# Substitutions in a nanobody against a bacterial toxin-antitoxin protein

The target was the bacterial cytotoxic translational repressor of a toxin-antitoxin stability system.

Target sequence: MPFKVLVSRRVLKKIAKLPQKVQNRFDILYGVLQKSGPAGPHDWQKYSKLSEHEYHCHLTYHYVACWRHEKKSIIVEVYYVGSREDAPYA

Starting nanobody, numbered sequentially along the chain: QVQLQESGGGLVQAGGSLRLSCAASGTISIVYLMGWYRQAPGKEREFVATILINGETEYADSVKGRFTISRDNAKNTVYLQMNSLKPEDTAVYYCAVSKDVDAVDASEMDYWGQGTQVTVSS

Predicted structure:
Amino acid sequence: MPFKVLVSRRVLKKIAKLPQKVQNRFDILYGVLQKSGPAGPHDWQKYSKLSEHEYHCHLTYHYVACWRHEKKSIIVEVYYVGSREDAPYA
Amino acid sequence: QVQLQESGGGLVQAGGSLRLSCAASGTISIVYLMGWYRQAPGKEREFVATILINGETEYADSVKGRFTISRDNAKNTVYLQMNSLKPEDTAVYYCAVSKDVDAVDASEMDYWGQGTQVTVSS
């Protein structure tokens, strides 16, 4: 069952400035989240639940994505894509 | 590389409705911004509406309340529902996409469709 993946304008603008390899990995992640939901990327590098509703994985060695999902919702919100050093959980 | 294919244009009486569709395909899986633009004979191509992948929309003042843009992200398809059509809406309507999430002007769009004619008779 497909999920609705939300990404704010601010996050989209940040993604557009990242290295192309990172953007390509995010494109794949978006599709996985849309098709399989918040745990869809469970086999990705450093995938983990950060909290009850928050998840992350590495897109590349230096870049990560973070998303949140409330139970029973079809919405998955990507709230951070960027360097792991600047990640909100760092 | 993105290919855009519009459909749904035609001839309609004033006050009528049309629904335009545009499917994006190609080597990218995400289309951040999709939009509709129109060009009447002898005029510059003008902004009609845009929709961001997150659902946020912008409309030209001349179409607010009459036109509705929507998208199906799974199909990379954008729609324009045009209601209460006026002869002034007569134009070739173009679908366009951009990676610039703030794009509005036609010059800021990355790829264009071939256009579909909408003719509104009085």
């Amino acid at each position: 069952m497909p999920f609705k993946v939300l990404v704010s304008r601010r996050v989209l603008k940040k993604i557009a400035k990242l290295p192309q390899k990172v953007q390509n990995r995010f494109d794949i992640l978006y599709g996985v989240l849309q098709k399989s939901g918040p745990a869809g990327p469970h086999d990705w590098q450093k995938y983990s639940k950060l909290s009850e509703h928050e998840y992350h994985c590495h897109l590349t060695y230096h870049y990560v994505a973070c998303w949140r999902h409330e139970k029973k919702s079809i919405i998955v919100e990507v709230y951070y894509v960027g360097s792991r050093e600047d990640a909100p959980y760092a | 590389q993105v290919q855009l294919q519009e459909s749904g244009g035609g001839l309609v009486q004033a006050g009528g409705s049309l629904r335009l569709s545009c499917a994006a395909s190609g080597t990218i899986s995400i289309v951040y911004l999709m939009g509709w633009y129109r060009q009447a004979p002898g005029k510059e191509r003008e902004f009609v509406a845009t929709i961001l992948i997150n659902g946020e929309t912008e409309y030209a003042d001349s179409v607010k309340g009459r036109f509705t843009i929507s998208r199906d992200n799974a199909k990379n398809t954008v729609y324009l529902q045009m209601n209460s059509l006026k002869p002034e809406d007569t134009a070739v309507y173009y679908c366009a996409v951009s990676k610039d999430v703030d794009a509005v002007d036609a010059s800021e769009m990355d790829y264009w469709g071939q256009g579909t004619q909408v003719t509104v008779s009085s």

All structures and all effects of sequence changes described here came from computational prediction, not from measurement.

## Step 1: D102S

The substitution D102S gave a predicted loss against the starting nanobody, which served as the first reference. Asp102, in the binder's CDR3, had formed salt bridges with the target's Arg9 and Lys13. Serine can hydrogen bond but has no charge to pair with these basic side chains, and the model could not place the variant with confidence.

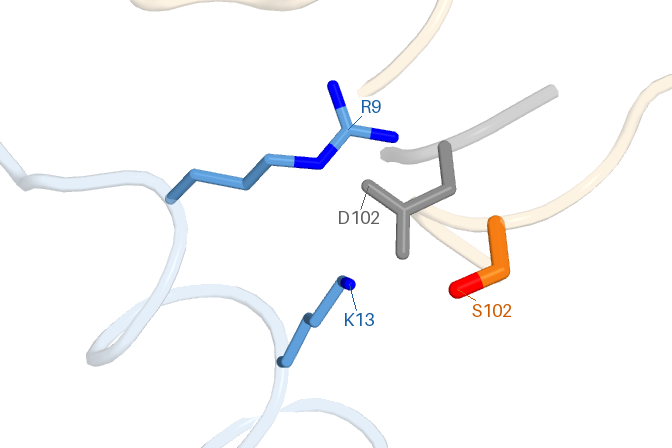
D102S beside target Arg9 and Lys13, with the old side chain in gray, the new one in orange and target residues in blue. The close-ups each come from a single predicted structure, whose polar contacts are dashed; the discussion ignores those that don't recur across predictions.

## Step 2: D102P

With D102P, the nanobody ranked lower than the reference. Its binding pose was uncertain. Proline removed the carboxylate that had engaged target Arg9 and Lys13, and its ring may also have constrained the CDR3 backbone.

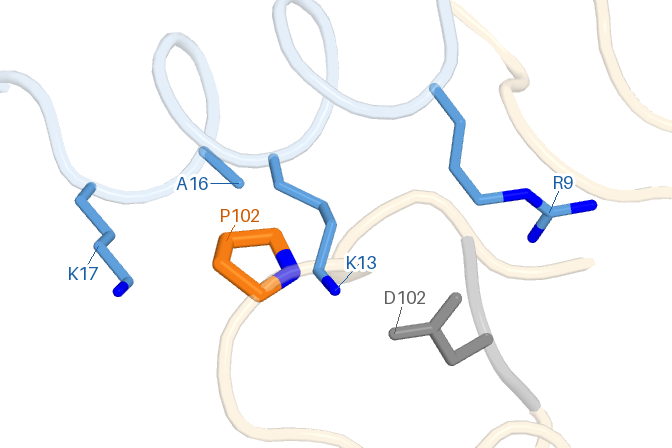
D102P laid onto the reference pose, with target Arg9, Lys13, Ala16 and Lys17.

## Step 3: E56A

Predicted affinity decreased with E56A. Glu56, in the binder's CDR2, had made its own salt bridge to target Arg9. Alanine has neither the reach nor the charge to do so, and no reliable pose emerged, suggesting that Asp102 alone was not a sufficient partner for the arginine.

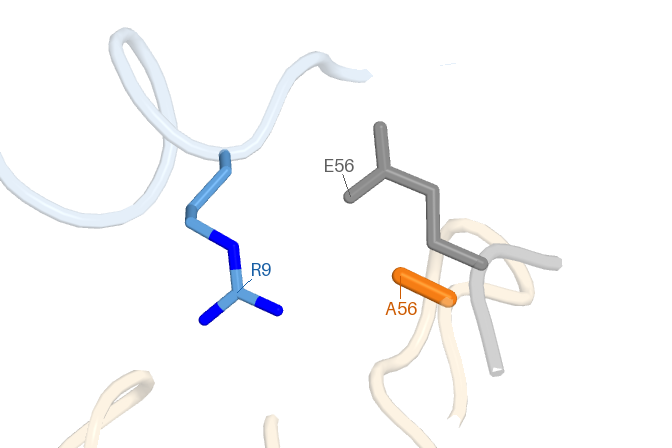
E56A shown with target Arg9.

## Step 4: D102Q

D102Q made the nanobody less likely to bind, by the model. Glutamine offered target Arg9 and Lys13 a longer, neutral amide in place of the salt-bridging aspartate, and the arrangement of the complex became uncertain. Polarity alone appeared to be insufficient.

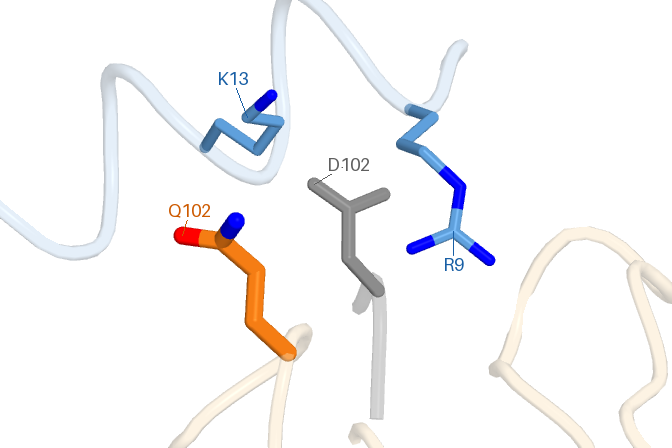
D102Q shown with target Arg9 and Lys13.

## Step 5: I30T

I30T produced a large predicted gain and became the new reference. Ile30, in the binder's CDR1, had rested against target Phe26, Asp27 and Tyr30. Threonine engaged only Asp27, lying against it and hydrogen bonding to it through both backbone and side chain.

The rest of the loop shifted as well. Binder Ser29 gained a hydrogen bond to target Asp27, and binder Val31 settled against target Leu12 and Ile15, while binder Tyr32 left Leu12. The smaller residue probably allowed CDR1 as a whole to sit better on the target's helices.

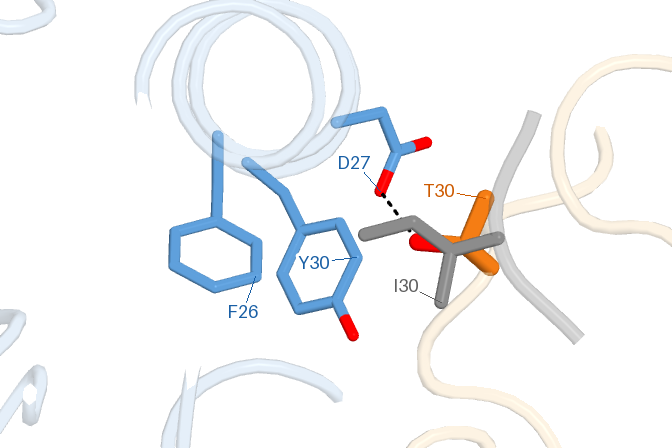
I30T shown with target Phe26, Asp27 and Tyr30.

## Step 6: D102N

In the I30T background, D102N caused a large predicted loss. Asparagine is nearly the same size and shape as aspartate but cannot form its salt bridges with target Arg9 and Lys13, and the model found no dependable pose. So close a replacement pointed to charge as the important property.

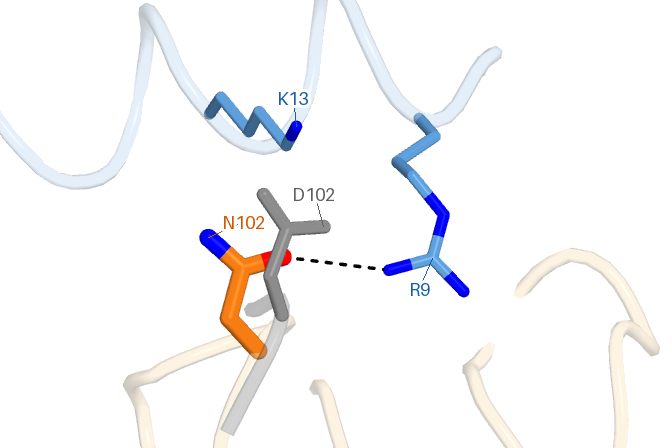
D102N shown with target Arg9 and Lys13.

## Step 7: I53M

Predicted affinity increased with I53M, making I30T/I53M the reference. Ile53, in the binder's CDR2, had contacted target Leu12 and Tyr30. Methionine kept both and also reached target Phe26, although binder Tyr32 lost contact with target Ala16. The longer, unbranched side chain likely fitted this hydrophobic patch more fully.

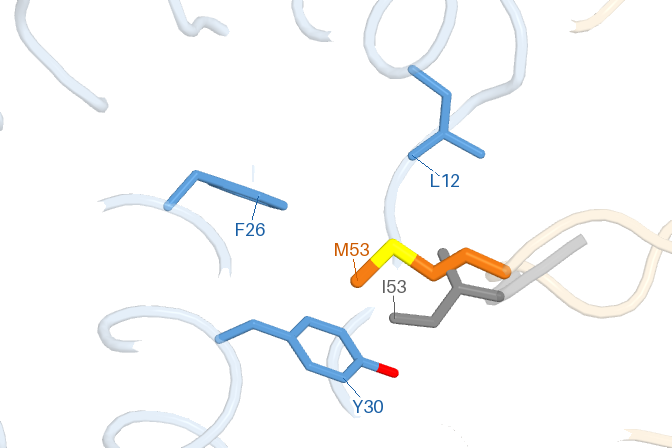
I53M shown with target Leu12, Phe26 and Tyr30.

## Step 8: D102N

Made this time in I30T/I53M, D102N ranked far lower than the reference. Asn102 formed a hydrogen bond to target Arg9, where aspartate had made salt bridges to both Arg9 and Lys13. The neutral bond appeared to be a poor substitute for those charge pairs.

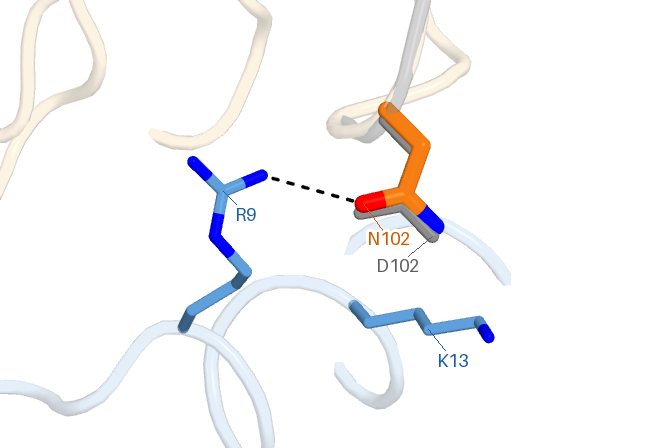
D102N in the I30T/I53M background, with target Arg9 and Lys13.

## Step 9: S29T

S29T led to a predicted loss. Ser29, in the binder's CDR1, had hydrogen bonded to target Asp27, whereas threonine lay against target Gln23 and bonded to it instead. Binder Thr27 gained a backbone hydrogen bond to target Gln20, but binder Tyr32 lost its hold on Gln20 and Gln23. The added methyl group seemed enough to disturb the loop's polar network.

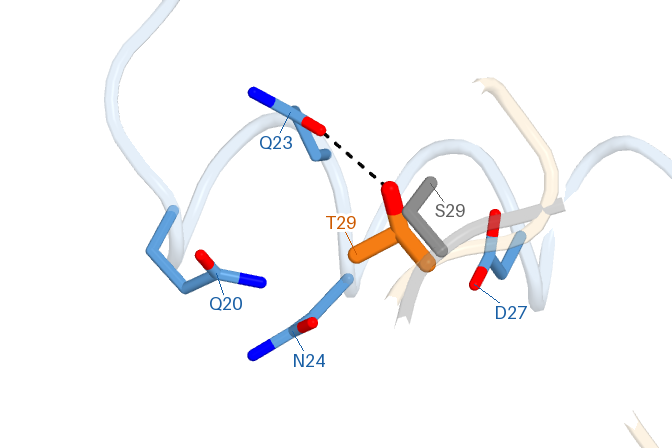
S29T shown with target Gln20, Gln23, Asn24 and Asp27.

## Step 10: N54D

Predicted affinity decreased sharply with N54D. Asn54, in the binder's CDR2, had hydrogen bonded to the backbone of target Val7 and leaned on Leu12, while aspartate only grazed target Val5, Leu6 and Tyr30. Asparagine can donate a hydrogen bond to a backbone carbonyl and a charged aspartate cannot, which may explain the loss.

Elsewhere, binder Tyr32 gave up its bond to target Gln20 and touched Ala16, binder Met53 made a backbone hydrogen bond to target Tyr30, and binder Val101 pressed against target Arg9. These new contacts did not compensate.

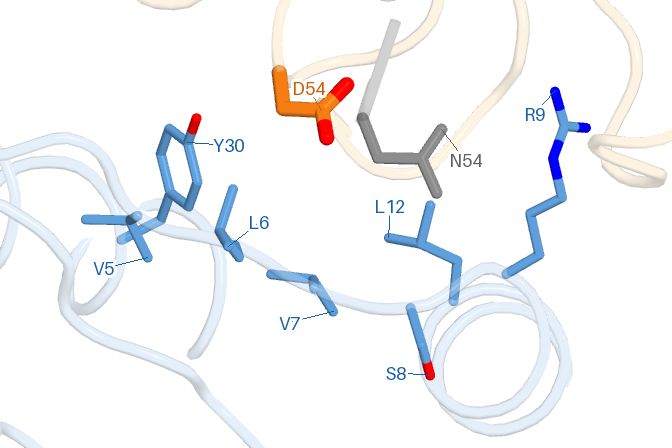
N54D shown with target residues including Val5, Leu6, Val7, Leu12 and Tyr30.

## Step 11: E56Q

By the model, E56Q left the nanobody far less likely to bind. Glutamine preserved the length of binder Glu56, yet the salt bridge to target Arg9 dwindled to a marginal contact. Taken with E56A, this implied that the negative charge mattered here too.

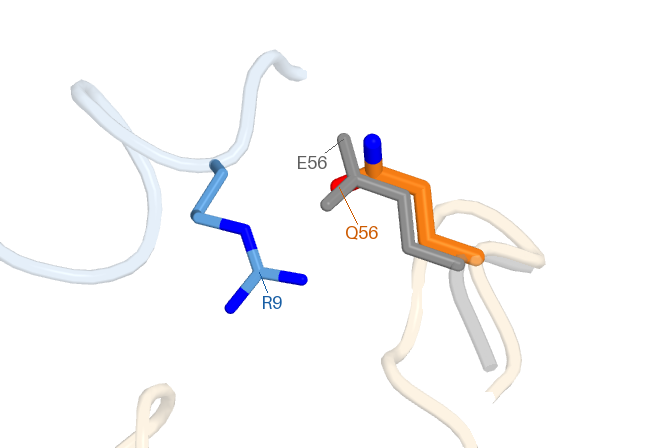
E56Q shown with target Arg9.

## Step 12: L52Y

L52Y brought a large predicted loss. Leu52, in the binder's CDR2, had lain against target Arg9, whose side chain has a nonpolar stem. The tyrosine variant could not be positioned reliably, perhaps because a rigid ring crowded an arginine that also had to reach binder Glu56 and Asp102.

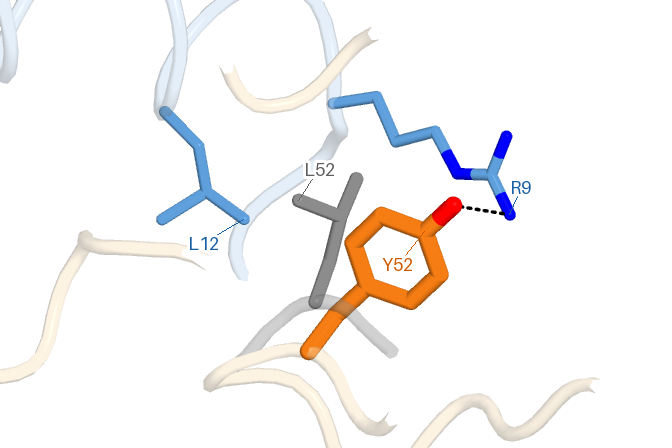
L52Y shown with target Arg9 and Leu12.

## Step 13: S29R

The S29R variant ranked far lower than the reference. Although arginine might have paired with target Asp27, it abandoned serine's bond to that residue, bonding instead to target Gln20 and lying along Gln23 and Asn24. Binder Tyr32 lost its contacts with Gln23, and binder Val31 came away from target Leu12. As with threonine, a larger side chain appeared to unseat its neighbors.

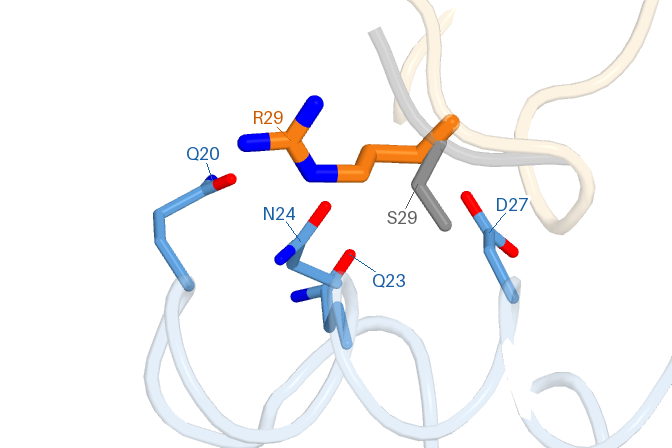
S29R shown with target Gln20, Gln23, Asn24 and Asp27.

## Step 14: I28H

With I28H, predicted affinity decreased steeply. Ile28, in the binder's CDR1, had only brushed target Gln20, Asn24 and Asp27, and histidine merely skimmed Asp27. In CDR3, binder Val101 lost contact with target Leu12. These small changes did not explain the size of the loss.

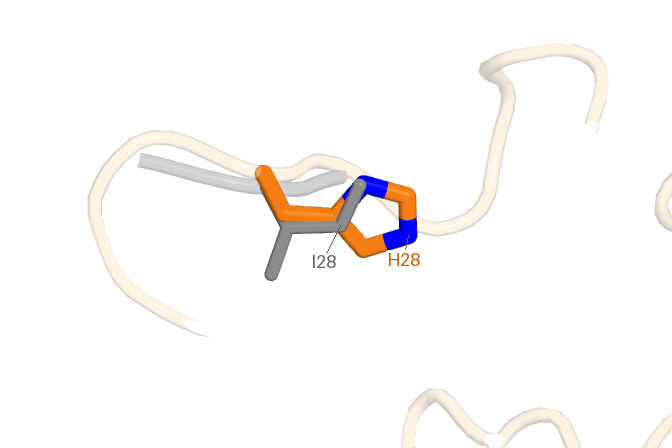
I28H, with no target residue close enough to be drawn.

## Step 15: Y32E

A large predicted loss followed Y32E. Tyr32, in the binder's CDR1, had hydrogen bonded to target Gln20 and Gln23 while resting against Gln23. The glutamate variant had no well-defined pose, probably because a shorter, charged side chain could not reproduce the ring's surface and the hydroxyl's reach.

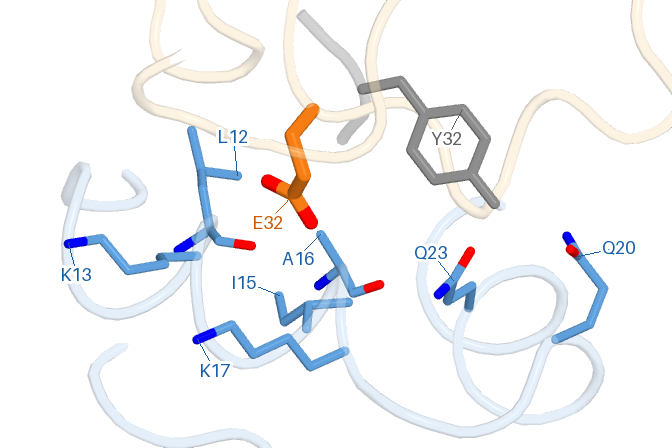
Y32E laid onto the reference pose, with target residues including Ala16, Gln20 and Gln23.

## Step 16: D102F

D102F made binding much less likely, by the model. It put a bulky nonpolar ring where the binder's aspartate had paired with target Arg9 and Lys13, and the pose was again uncertain. Like the other replacements at this position, it lacked the negative charge.

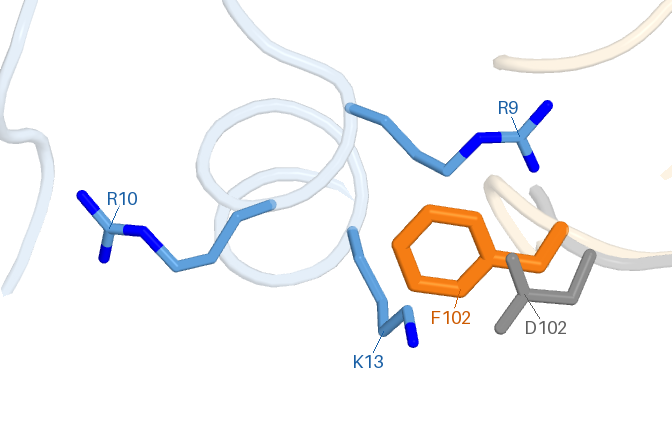
D102F laid onto the reference pose, with target Arg9, Arg10 and Lys13.

## Step 17: L52F

L52F ranked far below the reference. Phenylalanine replaced the binder leucine that had lain against target Arg9, and the model settled on no trustworthy placement. Since this ring lacks tyrosine's hydroxyl, aromatic bulk or shape was the likelier problem in both variants.

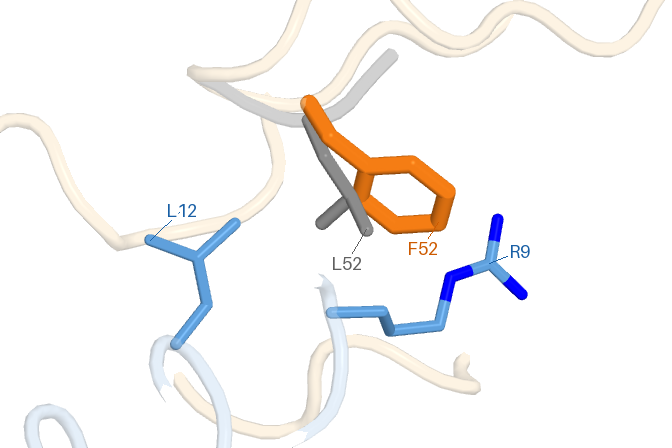
L52F shown with target Arg9 and Leu12.

## Step 18: T30A

T30A gave a predicted gain and was carried forward as the reference. Alanine at this CDR1 position kept the backbone hydrogen bond to target Asp27 but gave up threonine's side-chain bond and its close contact with that residue. The hydroxyl was therefore dispensable in the model. The lost contacts did not explain the gain, but the progression from isoleucine to threonine to alanine suggested that a small side chain helped the backbone approach Asp27.

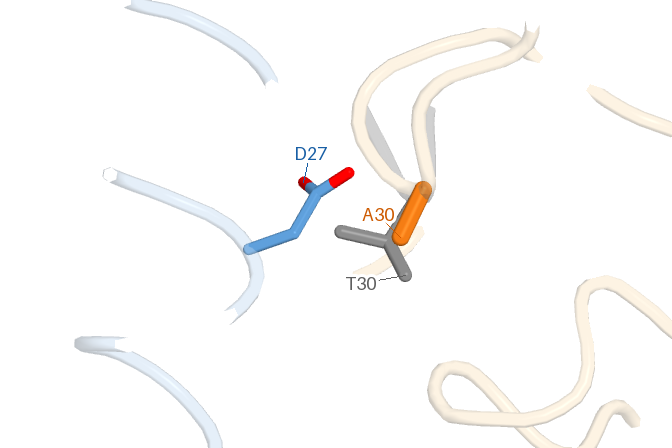
T30A shown with target Asp27.

## Step 19: S29D

Predicted affinity decreased greatly with S29D. Binder Ser29 had touched target Gln23 and hydrogen bonded to Asp27, and the aspartate variant could not be placed with any certainty. Besides being larger than serine, it would have put a negative charge beside Asp27, where repulsion was likely.

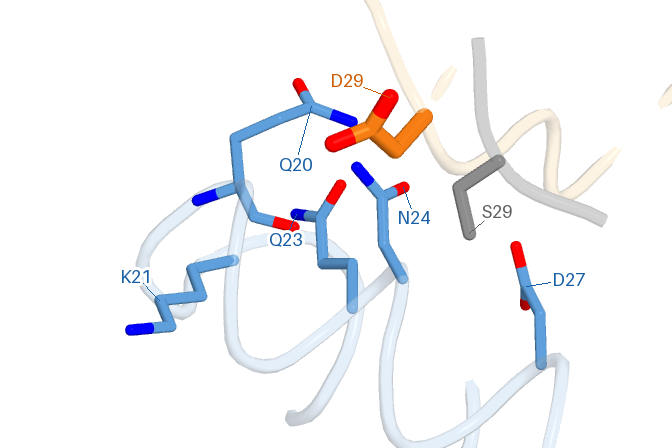
S29D laid onto the reference pose, with target residues including Gln23 and Asp27.

## The final design

The best design was I30A/I53M, which ranked far higher than the starting nanobody and had a confidently predicted interface.

Final sequence: QVQLQESGGGLVQAGGSLRLSCAASGTISAVYLMGWYRQAPGKEREFVATILMNGETEYADSVKGRFTISRDNAKNTVYLQMNSLKPEDTAVYYCAVSKDVDAVDASEMDYWGQGTQVTVSS

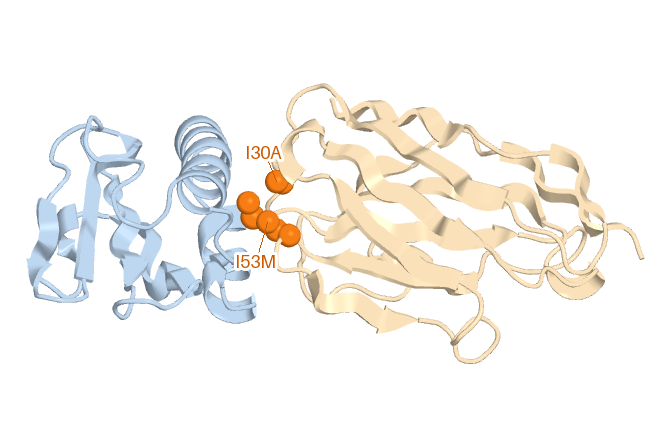
The final complex, with the target in pale blue, the binder in pale orange and the changed side chains, Ala30 and Met53, as orange spheres.

## What this target wants from a binder

The predictions favored negative charge opposite the target's Arg9 and Lys13, supplied by binder Glu56 and Asp102. Every neutral replacement tried ranked lower, including the closely matching amides. Beside target Arg9, binder position 52 favored leucine over aromatic rings.

On the hydrophobic surface, the model preferred methionine to isoleucine at binder position 53, where it spanned target Leu12, Phe26 and Tyr30. Binder Val31 covered target Leu12, Ile15, Ala16 and Phe26, while binder Val101 met target Leu12 and Lys13 and made a backbone hydrogen bond to Arg9, though neither valine was varied. At binder position 54, the predictions favored neutral asparagine, bonded to the backbone of target Val7, over aspartate.

Facing target Asp27, the predictions favored small binder residues: serine at position 29 for its side-chain hydrogen bond, and alanine at position 30, which bonded through its backbone. Binder Tyr32, which engaged target Gln20 and Gln23, was preferred to glutamate, and Ile28 to histidine despite its scant contact. The changes to avoid, by the model, were neutralizing the acidic anchors, adding bulk at binder positions 29, 30 or 52, and introducing acids at binder positions 29, 32 or 54.